# A two-helix minibinder against a late competence protein

The starting design is a 68-residue minibinder: SEKEFIIIQIKIIYILLAIATYDVEKLEKELKEEEISEEEREEKRKKIEFIKGRIKILIIILIILLNQ

Its target is a late competence protein from Bacillaceae, possibly a single domain: MVTAIAIPIVLAYFYWLTKKEMQTNFQEWIELENIPEEAIVSGKIIEVNEYRERFYYHRYNHITVLRVNTGLKEITVKKVTPLMKGAVPLRFHEGEIVHLYGNWKQGFFSINRAIKQSEGA

Modelled complex:
Amino acid sequence: MVTAIAIPIVLAYFYWLTKKEMQTNFQEWIELENIPEEAIVSGKIIEVNEYRERFYYHRYNHITVLRVNTGLKEITVKKVTPLMKGAVPLRFHEGEIVHLYGNWKQGFFSINRAIKQSEGA
Amino acid sequence: SEKEFIIIQIKIIYILLAIATYDVEKLEKELKEEEISEEEREEKRKKIEFIKGRIKILIIILIILLNQ
Repeated sequence: MVTAIAIPIVLAYFYWLTKKEMQTNFQEWIELENIPEEAIVSGKIIEVNEYRERFYYHRYNHITVLRVNTGLKEITVKKVTPLMKGAVPLRFHEGEIVHLYGNWKQGFFSINRAIKQSEGA
Repeated sequence: SEKEFIIIQIKIIYILLAIATYDVEKLEKELKEEEISEEEREEKRKKIEFIKGRIKILIIILIILLNQ
């Protein structure tokens, strides 16, 4: 009798708790593109690397890593695109001149928005 | 029926165990690979123990239901 009542209650609590945790994770995932645009960095793309990385259960990110020559030095730039339904990651090519909007992290410049100009010959 | 209810509970436990196990693994990886404050590390450790406790209880409930 007691276990027949207690078990469904405990399972309902754990189910609710898990759903709440997963919803919080979903909010964090969709907010990955909400990067403060505190700085602008411009330069020529030297190298492009792209890969997919798992953010959470059934949630993936497209990761773009750029090497950019700003005229003063080479920097590493990272763009994270949550692969939500219909997401189309921004594509980059070596030689493109870009204006990158984002903020500095330890070791790289994190971006959300980029404006491309024609490739310099 | 009572048997169908037990089966549903077992299915729910399997789903909850899969998610909880993944969450523990992810948190443990974050503790090893991320530069975070000691305060954040302690909060992650507490969360890991909380979820591990949930896993233990789920396994106990599963054993009880399988012996029904």

Nothing here has been measured; all structures and effects on binding are computed predictions.

Both binder helices lie along one target helix, covering a largely hydrophobic stripe from target Ile7 to Met22. Binder Leu16, Arg54, Ile57 and Leu58 surround target Phe14, while binder Tyr22, Asp23 and Lys26 reach Tyr56 on a target strand. Each mutant is compared with the parent sequence, meaning the best design so far.

## The flanks of the interface

Problem: Binder Ala18 and Ala20, in helix 1, make no consistent target contact. What do Ala18→Glu and Ala20→Asn do?

Solution: The mutant ranks about level, so the parent sequence stays. Glu18 packs against and hydrogen-bonds to target Tyr57, and Asn20 hydrogen-bonds to target Thr18. These bonds may merely replace bonds to water.

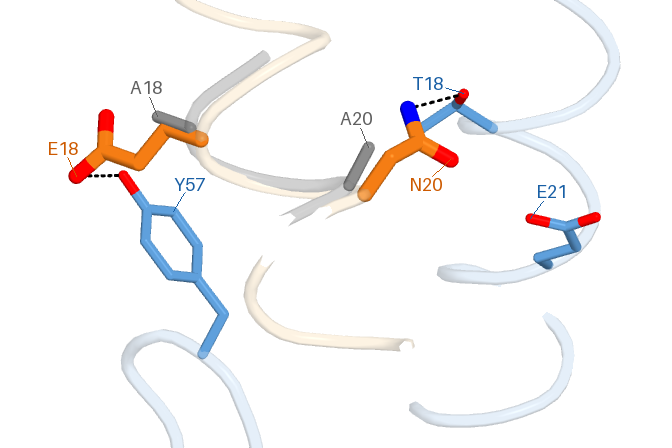
Ala18→Glu and Ala20→Asn, with old side chains gray, new ones orange, and target Thr18, Glu21 and Tyr57 blue. In every panel, a dashed line is a polar contact in that particular model; the description keeps to bonds found in a majority of the models.

Problem: Binder Ile13 touches target Leu11, and Ile61, in helix 2, touches target Ile7 and Val10. How do Ile13→Thr and Ile61→Leu fare?

Solution: The ranking hardly moves, and neither is kept. Thr13 only grazes target Leu11, and binder Ile19 loses target Met22. Leu61 now covers target Val10 and Leu11, perhaps compensating.

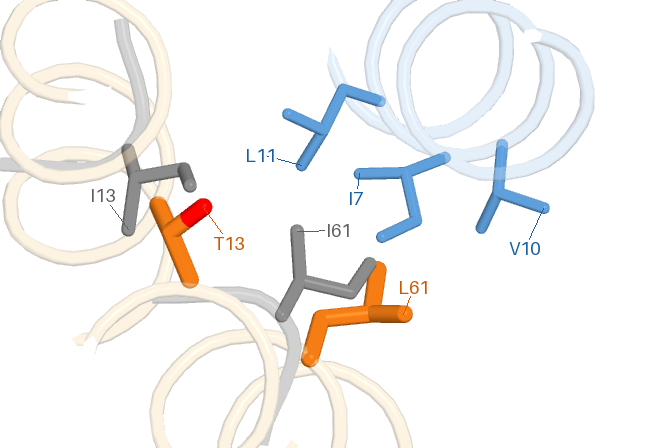
Ile13→Thr and Ile61→Leu beside target Ile7, Val10 and Leu11.

## Around target Phe14, Glu21 and Tyr56

Problem: In helix 2, binder Phe50 and Arg54 share target Leu17; the arginine also touches target Phe14 and forms a salt bridge with target Glu21. What follows from Phe50→Asn and Arg54→His?

Solution: The mutant ranks far lower and is dropped. It has no reliable placement, so reasons are inferences: asparagine offers less hydrophobic surface, and histidine lacks arginine's reach and dependable charge.

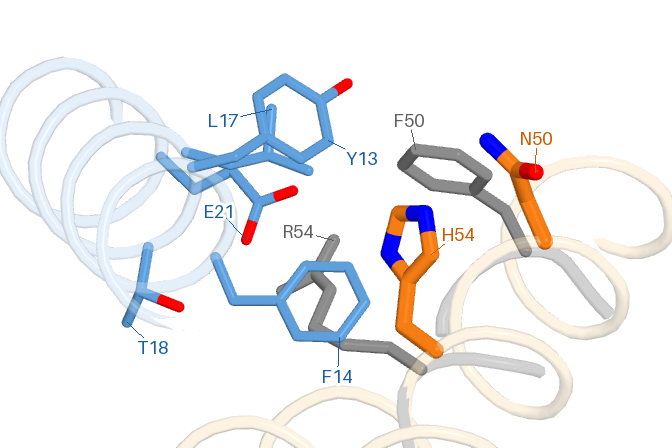
Phe50→Asn and Arg54→His, overlaid on the parent's pose, near target Phe14, Leu17 and Glu21.

Problem: Binder Asp23 hydrogen-bonds to target Tyr56 but sits near the like charge of target Glu21. Suppose Asp23→Phe accompanies Phe50→Ile, over target Leu17?

Solution: The pair is predicted to impair binding severely and is discarded. With the binder's position uncertain, contacts cannot say why; any relief of repulsion is apparently outweighed.

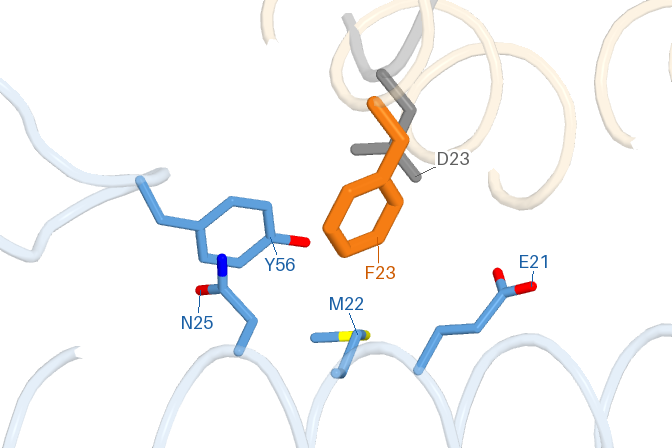
Asp23→Phe among target Glu21, Met22, Asn25 and Tyr56.

Problem: Binder Asp23 and Lys26 both lean on target Tyr56. What about Asp23→Leu with Lys26→Ile?

Solution: This mutant underperforms badly in silico, leaving the parent sequence in place. No trustworthy complex emerges. Two purely aliphatic side chains may suit this partly polar patch poorly.

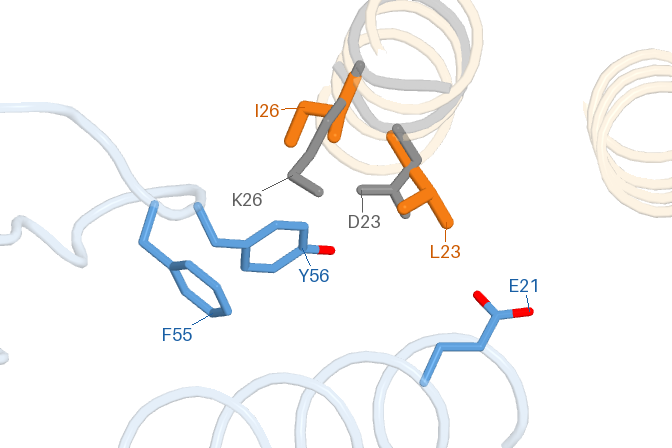
Asp23→Leu and Lys26→Ile, overlaid on the parent's pose, near target Glu21, Phe55 and Tyr56.

Problem: Binder Leu16 nestles among target Phe14, Tyr15 and Thr18, while Phe50 covers target Leu17. Where do Leu16→Ala and Phe50→Tyr rank?

Solution: Far lower, and both are set aside. The docking is unresolved. Alanine plausibly leaves a central cavity, though the added hydroxyl could also matter.

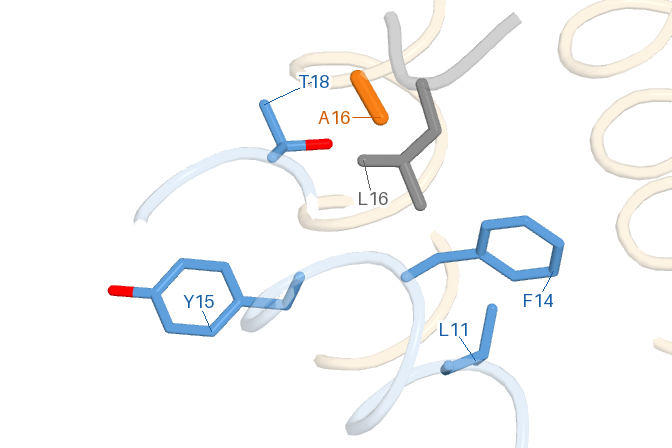
Leu16→Ala facing target Leu11, Phe14, Tyr15 and Thr18.

Problem: Binder Arg54 and Ile57 both contact target Phe14. What happens with Arg54→Trp and Ile57→Pro?

Solution: Predicted binding is greatly impaired, and neither survives. The geometry is uncertain, but tryptophan cannot form the salt bridge, and proline, lacking a backbone amide hydrogen, may disrupt helix 2.

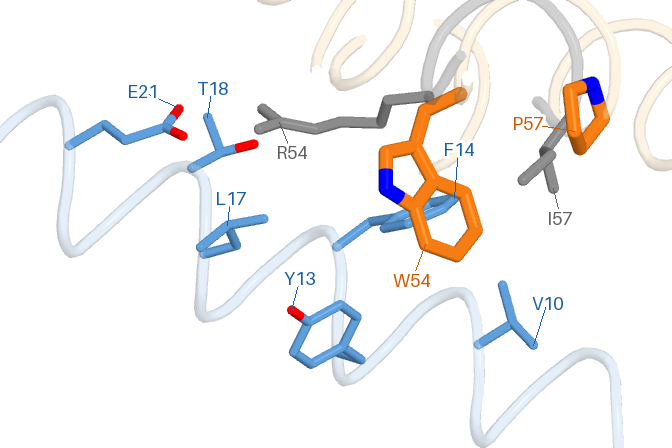
Arg54→Trp and Ile57→Pro, overlaid on the parent's pose, near target Phe14, Leu17 and Glu21.

Problem: Binder Leu16 meets target Phe14, Tyr15 and Thr18, and Ile61 meets target Ile7 and Val10. How do Leu16→Phe and Ile61→Val compare?

Solution: The parent sequence far outperforms this mutant in silico and remains. No clear arrangement appears. The ring may crowd the center, while valine may reach the stripe less well.

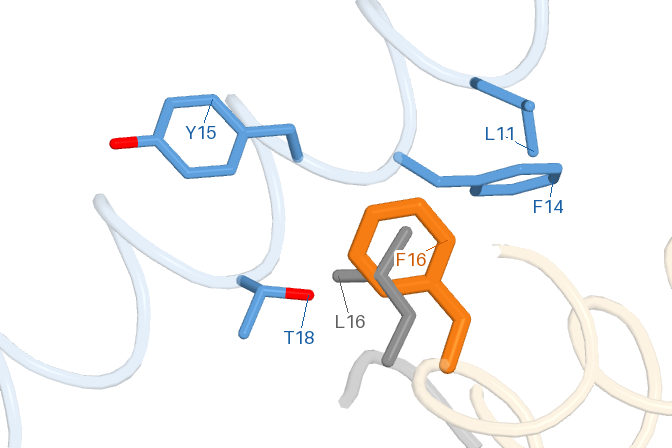
Leu16→Phe beside target Leu11, Phe14, Tyr15 and Thr18.

Problem: Binder Leu16 and Arg54 approach target Phe14 from different helices. What comes of Leu16→Ala with Arg54→Tyr?

Solution: The mutant ranks much lower and goes no further. It cannot be placed with confidence; reduced packing, the missing positive charge or both could be responsible.

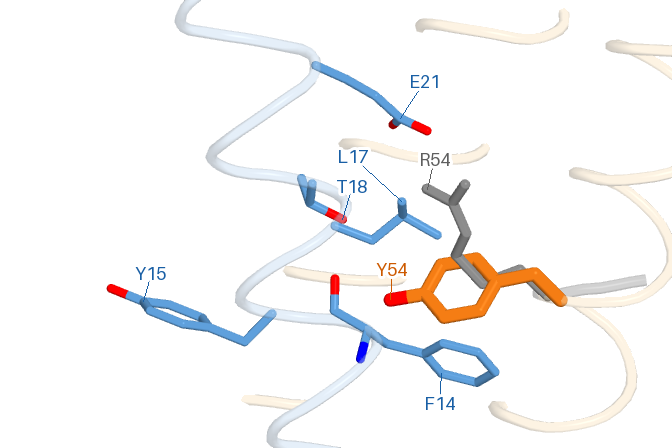
Arg54→Tyr, overlaid on the parent's pose, near target Phe14, Leu17 and Glu21.

Problem: Binder Ile19 rests on target Thr18 and Met22, and binder Arg54 pairs with target Glu21. What would you expect from Ile19→Met and Arg54→Val?

Solution: They underperform heavily in silico and are dropped. No convincing fit is found. Valine can neither span the target helix nor pair with glutamate, a likely cost, although methionine's share is unknown.

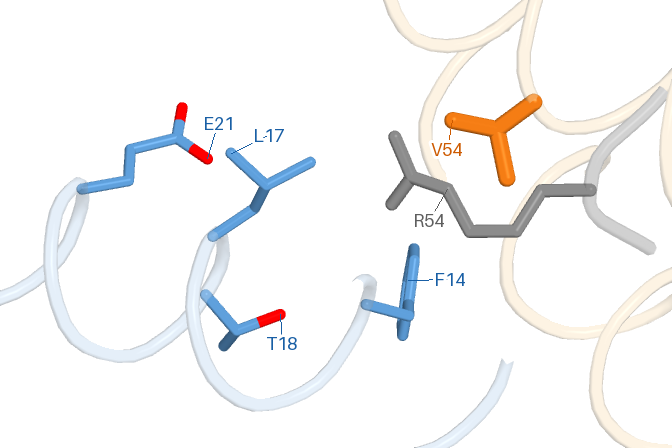
Arg54→Val opposite target Phe14, Leu17, Thr18 and Glu21.

## The stripe from target Ile7 to Leu11

Problem: Binder Lys26 touches target Tyr56, and Ile61 touches target Ile7 and Val10. What do Lys26→Glu and Ile61→Phe change?

Solution: Predicted binding is essentially unchanged, and the parent sequence stands. Glu26 has no lasting contact, while Phe61 adds target Leu11. The loss and gain may cancel.

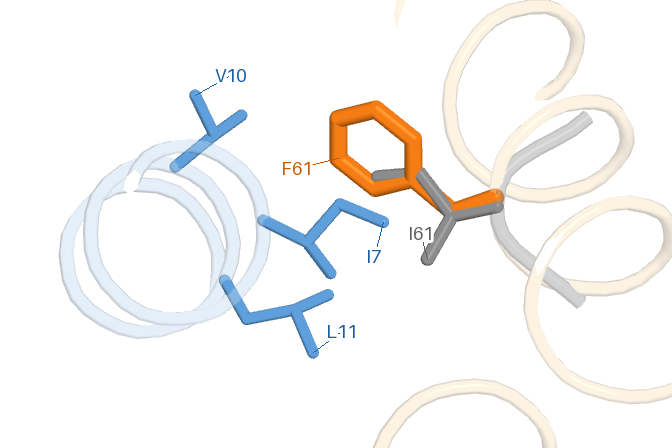
Ile61→Phe against target Ile7, Val10 and Leu11.

Problem: Binder Gln9 lies against target Leu11, and Leu65 brushes target Ile7. How do Gln9→Tyr and Leu65→Tyr perform?

Solution: They rank alongside the parent sequence and are not retained. Tyr9 covers target Pro8 and Leu11, and Tyr65 settles on target Ile7. However, binder Phe5 loses target Pro8 and binder Ile61 loses target Val10, suggesting that packing is only redistributed.

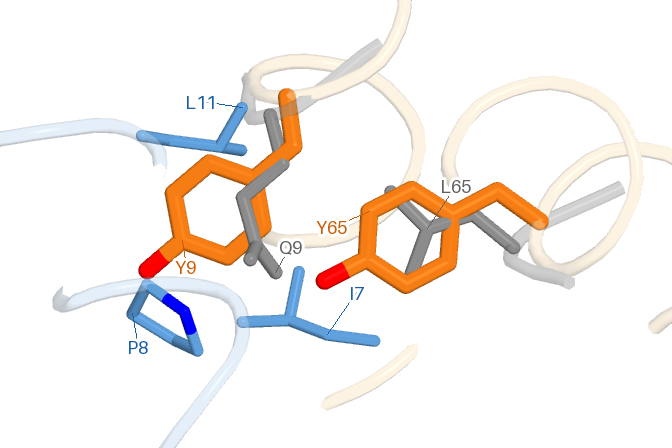
Gln9→Tyr and Leu65→Tyr near target Ile7, Pro8 and Leu11.

## The target strand and neighboring helix

Problem: In helix 1, binder Ile15 has no regular target partner, and Tyr22 lies on target Arg54 and Tyr56. What follows from Ile15→Glu and Tyr22→Ile?

Solution: The mutant ranks far higher and becomes the parent sequence. Ile22 keeps both contacts and adds target Tyr57, which Glu15 just brushes. Binder Lys26 gains a hydrogen bond to target Asn25, a salt bridge with target Glu28 and packing against target Phe55. The smaller isoleucine may let the helix settle closer, but neither substitution is tested alone.

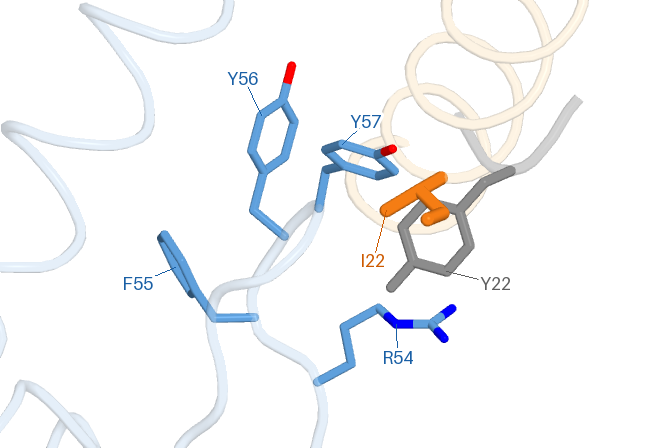
Tyr22→Ile beside target Arg54, Phe55, Tyr56 and Tyr57.

Problem: Binder Leu16 and Ile57 both press against target Phe14. What about Leu16→Ser and Ile57→Arg?

Solution: They are predicted to impair binding sharply and are discarded. The binding mode is unclear, but polar side chains probably make poor partners for this hydrophobic ring.

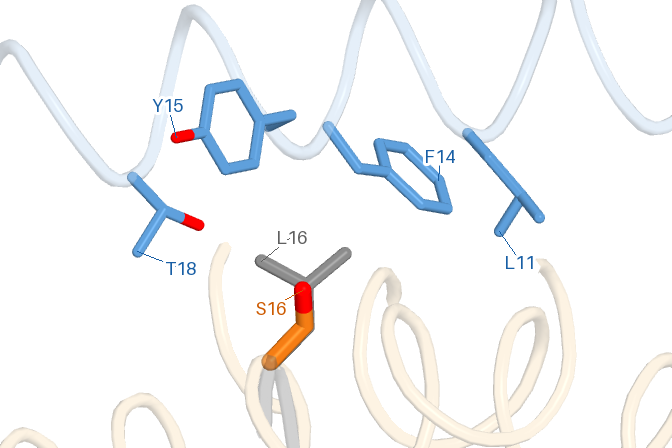
Leu16→Ser, overlaid on the parent's pose, near target Phe14, Tyr15 and Thr18.

Problem: Binder Asp23 still hydrogen-bonds to target Tyr56 near target Glu21, and Ile61 still covers target Ile7 and Val10. Where do Asp23→Tyr and Ile61→Leu land?

Solution: The mutant outperforms the parent sequence in silico and replaces it. Tyr23 packs against target Glu21, Asn25 and Tyr56, Leu61 keeps the same partners, and binder Glu15 now hydrogen-bonds to target Tyr57. Tyrosine may relieve repulsion while adding surface and retaining some polarity. Removing the charge is no guarantee: mutants with phenylalanine or leucine here rank far lower, albeit with other companion substitutions and an earlier parent sequence.

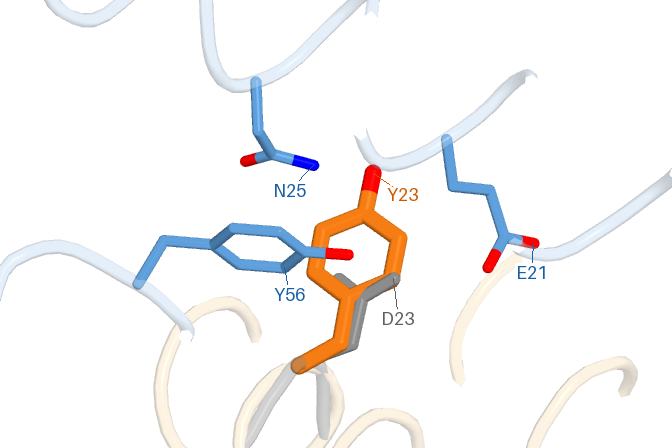
Asp23→Tyr among target Glu21, Asn25 and Tyr56.

## The rim near target Glu53 and Gln106

Problem: Binder Lys29 forms a salt bridge with target Glu53, and Glu35, in the binder's loop, touches target Gln106 and hydrogen-bonds to its backbone. What do Lys29→Arg and Glu35→Asn do?

Solution: The ranking holds about steady, and neither is adopted. Arg29 instead hydrogen-bonds to the backbone of target Arg54, while Asn35 skims target Lys105 and Gln106. These peripheral contacts may contribute little.

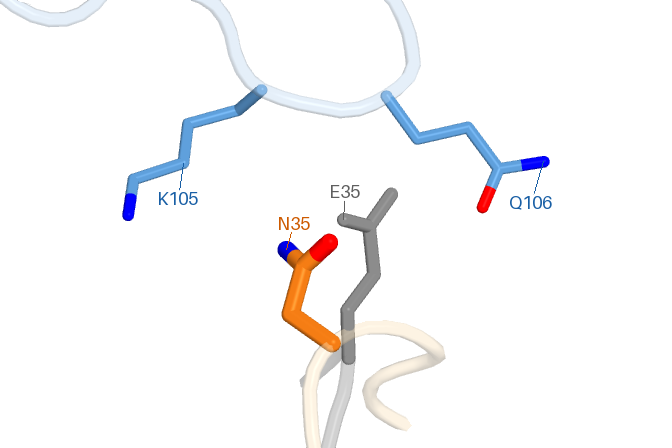
Glu35→Asn near target Lys105 and Gln106.

## The whole interface

The best design carries Ile15→Glu, Tyr22→Ile, Asp23→Tyr and Ile61→Leu. It ranks far higher than the start, with a confidently predicted interface.

Its sequence is: SEKEFIIIQIKIIYELLAIATIYVEKLEKELKEEEISEEEREEKRKKIEFIKGRIKILIILLIILLNQ

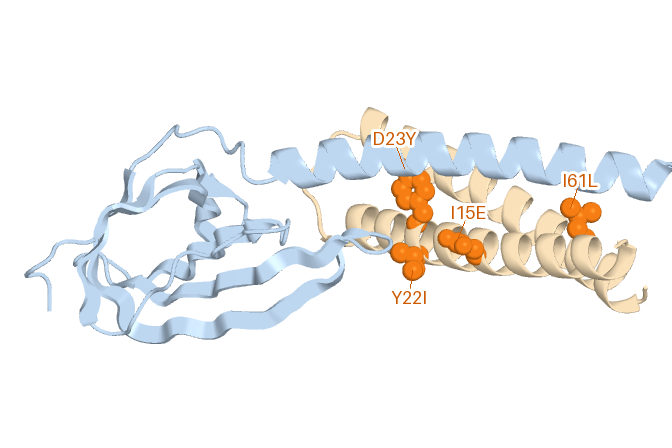
The final complex, with the target pale blue, the binder pale orange and side chains that differ from the start as orange spheres.

What does this target want? At the center, the predictions favor aliphatic binder residues around target Phe14: Leu16, Ile57 and Leu58. They also favor binder Phe50 over target Leu17, and binder Arg54, which packs along the helix and pairs with target Glu21. Every mutant altering position 16, 50, 54 or 57 ranks far lower, though paired substitutions blur individual blame.

Toward the strand, the predictions favor compact, hydrophobic Ile22 and aromatic, uncharged Tyr23 on the binder, with Glu15 and Lys26 supplying polar contacts. Binder position 61 accommodates isoleucine, leucine or phenylalanine. The predictions argue against resizing binder Leu16 or making it polar, removing the long cation at 54, or placing proline or charge at 57. Extra contacts at the margins do not by themselves raise the ranking.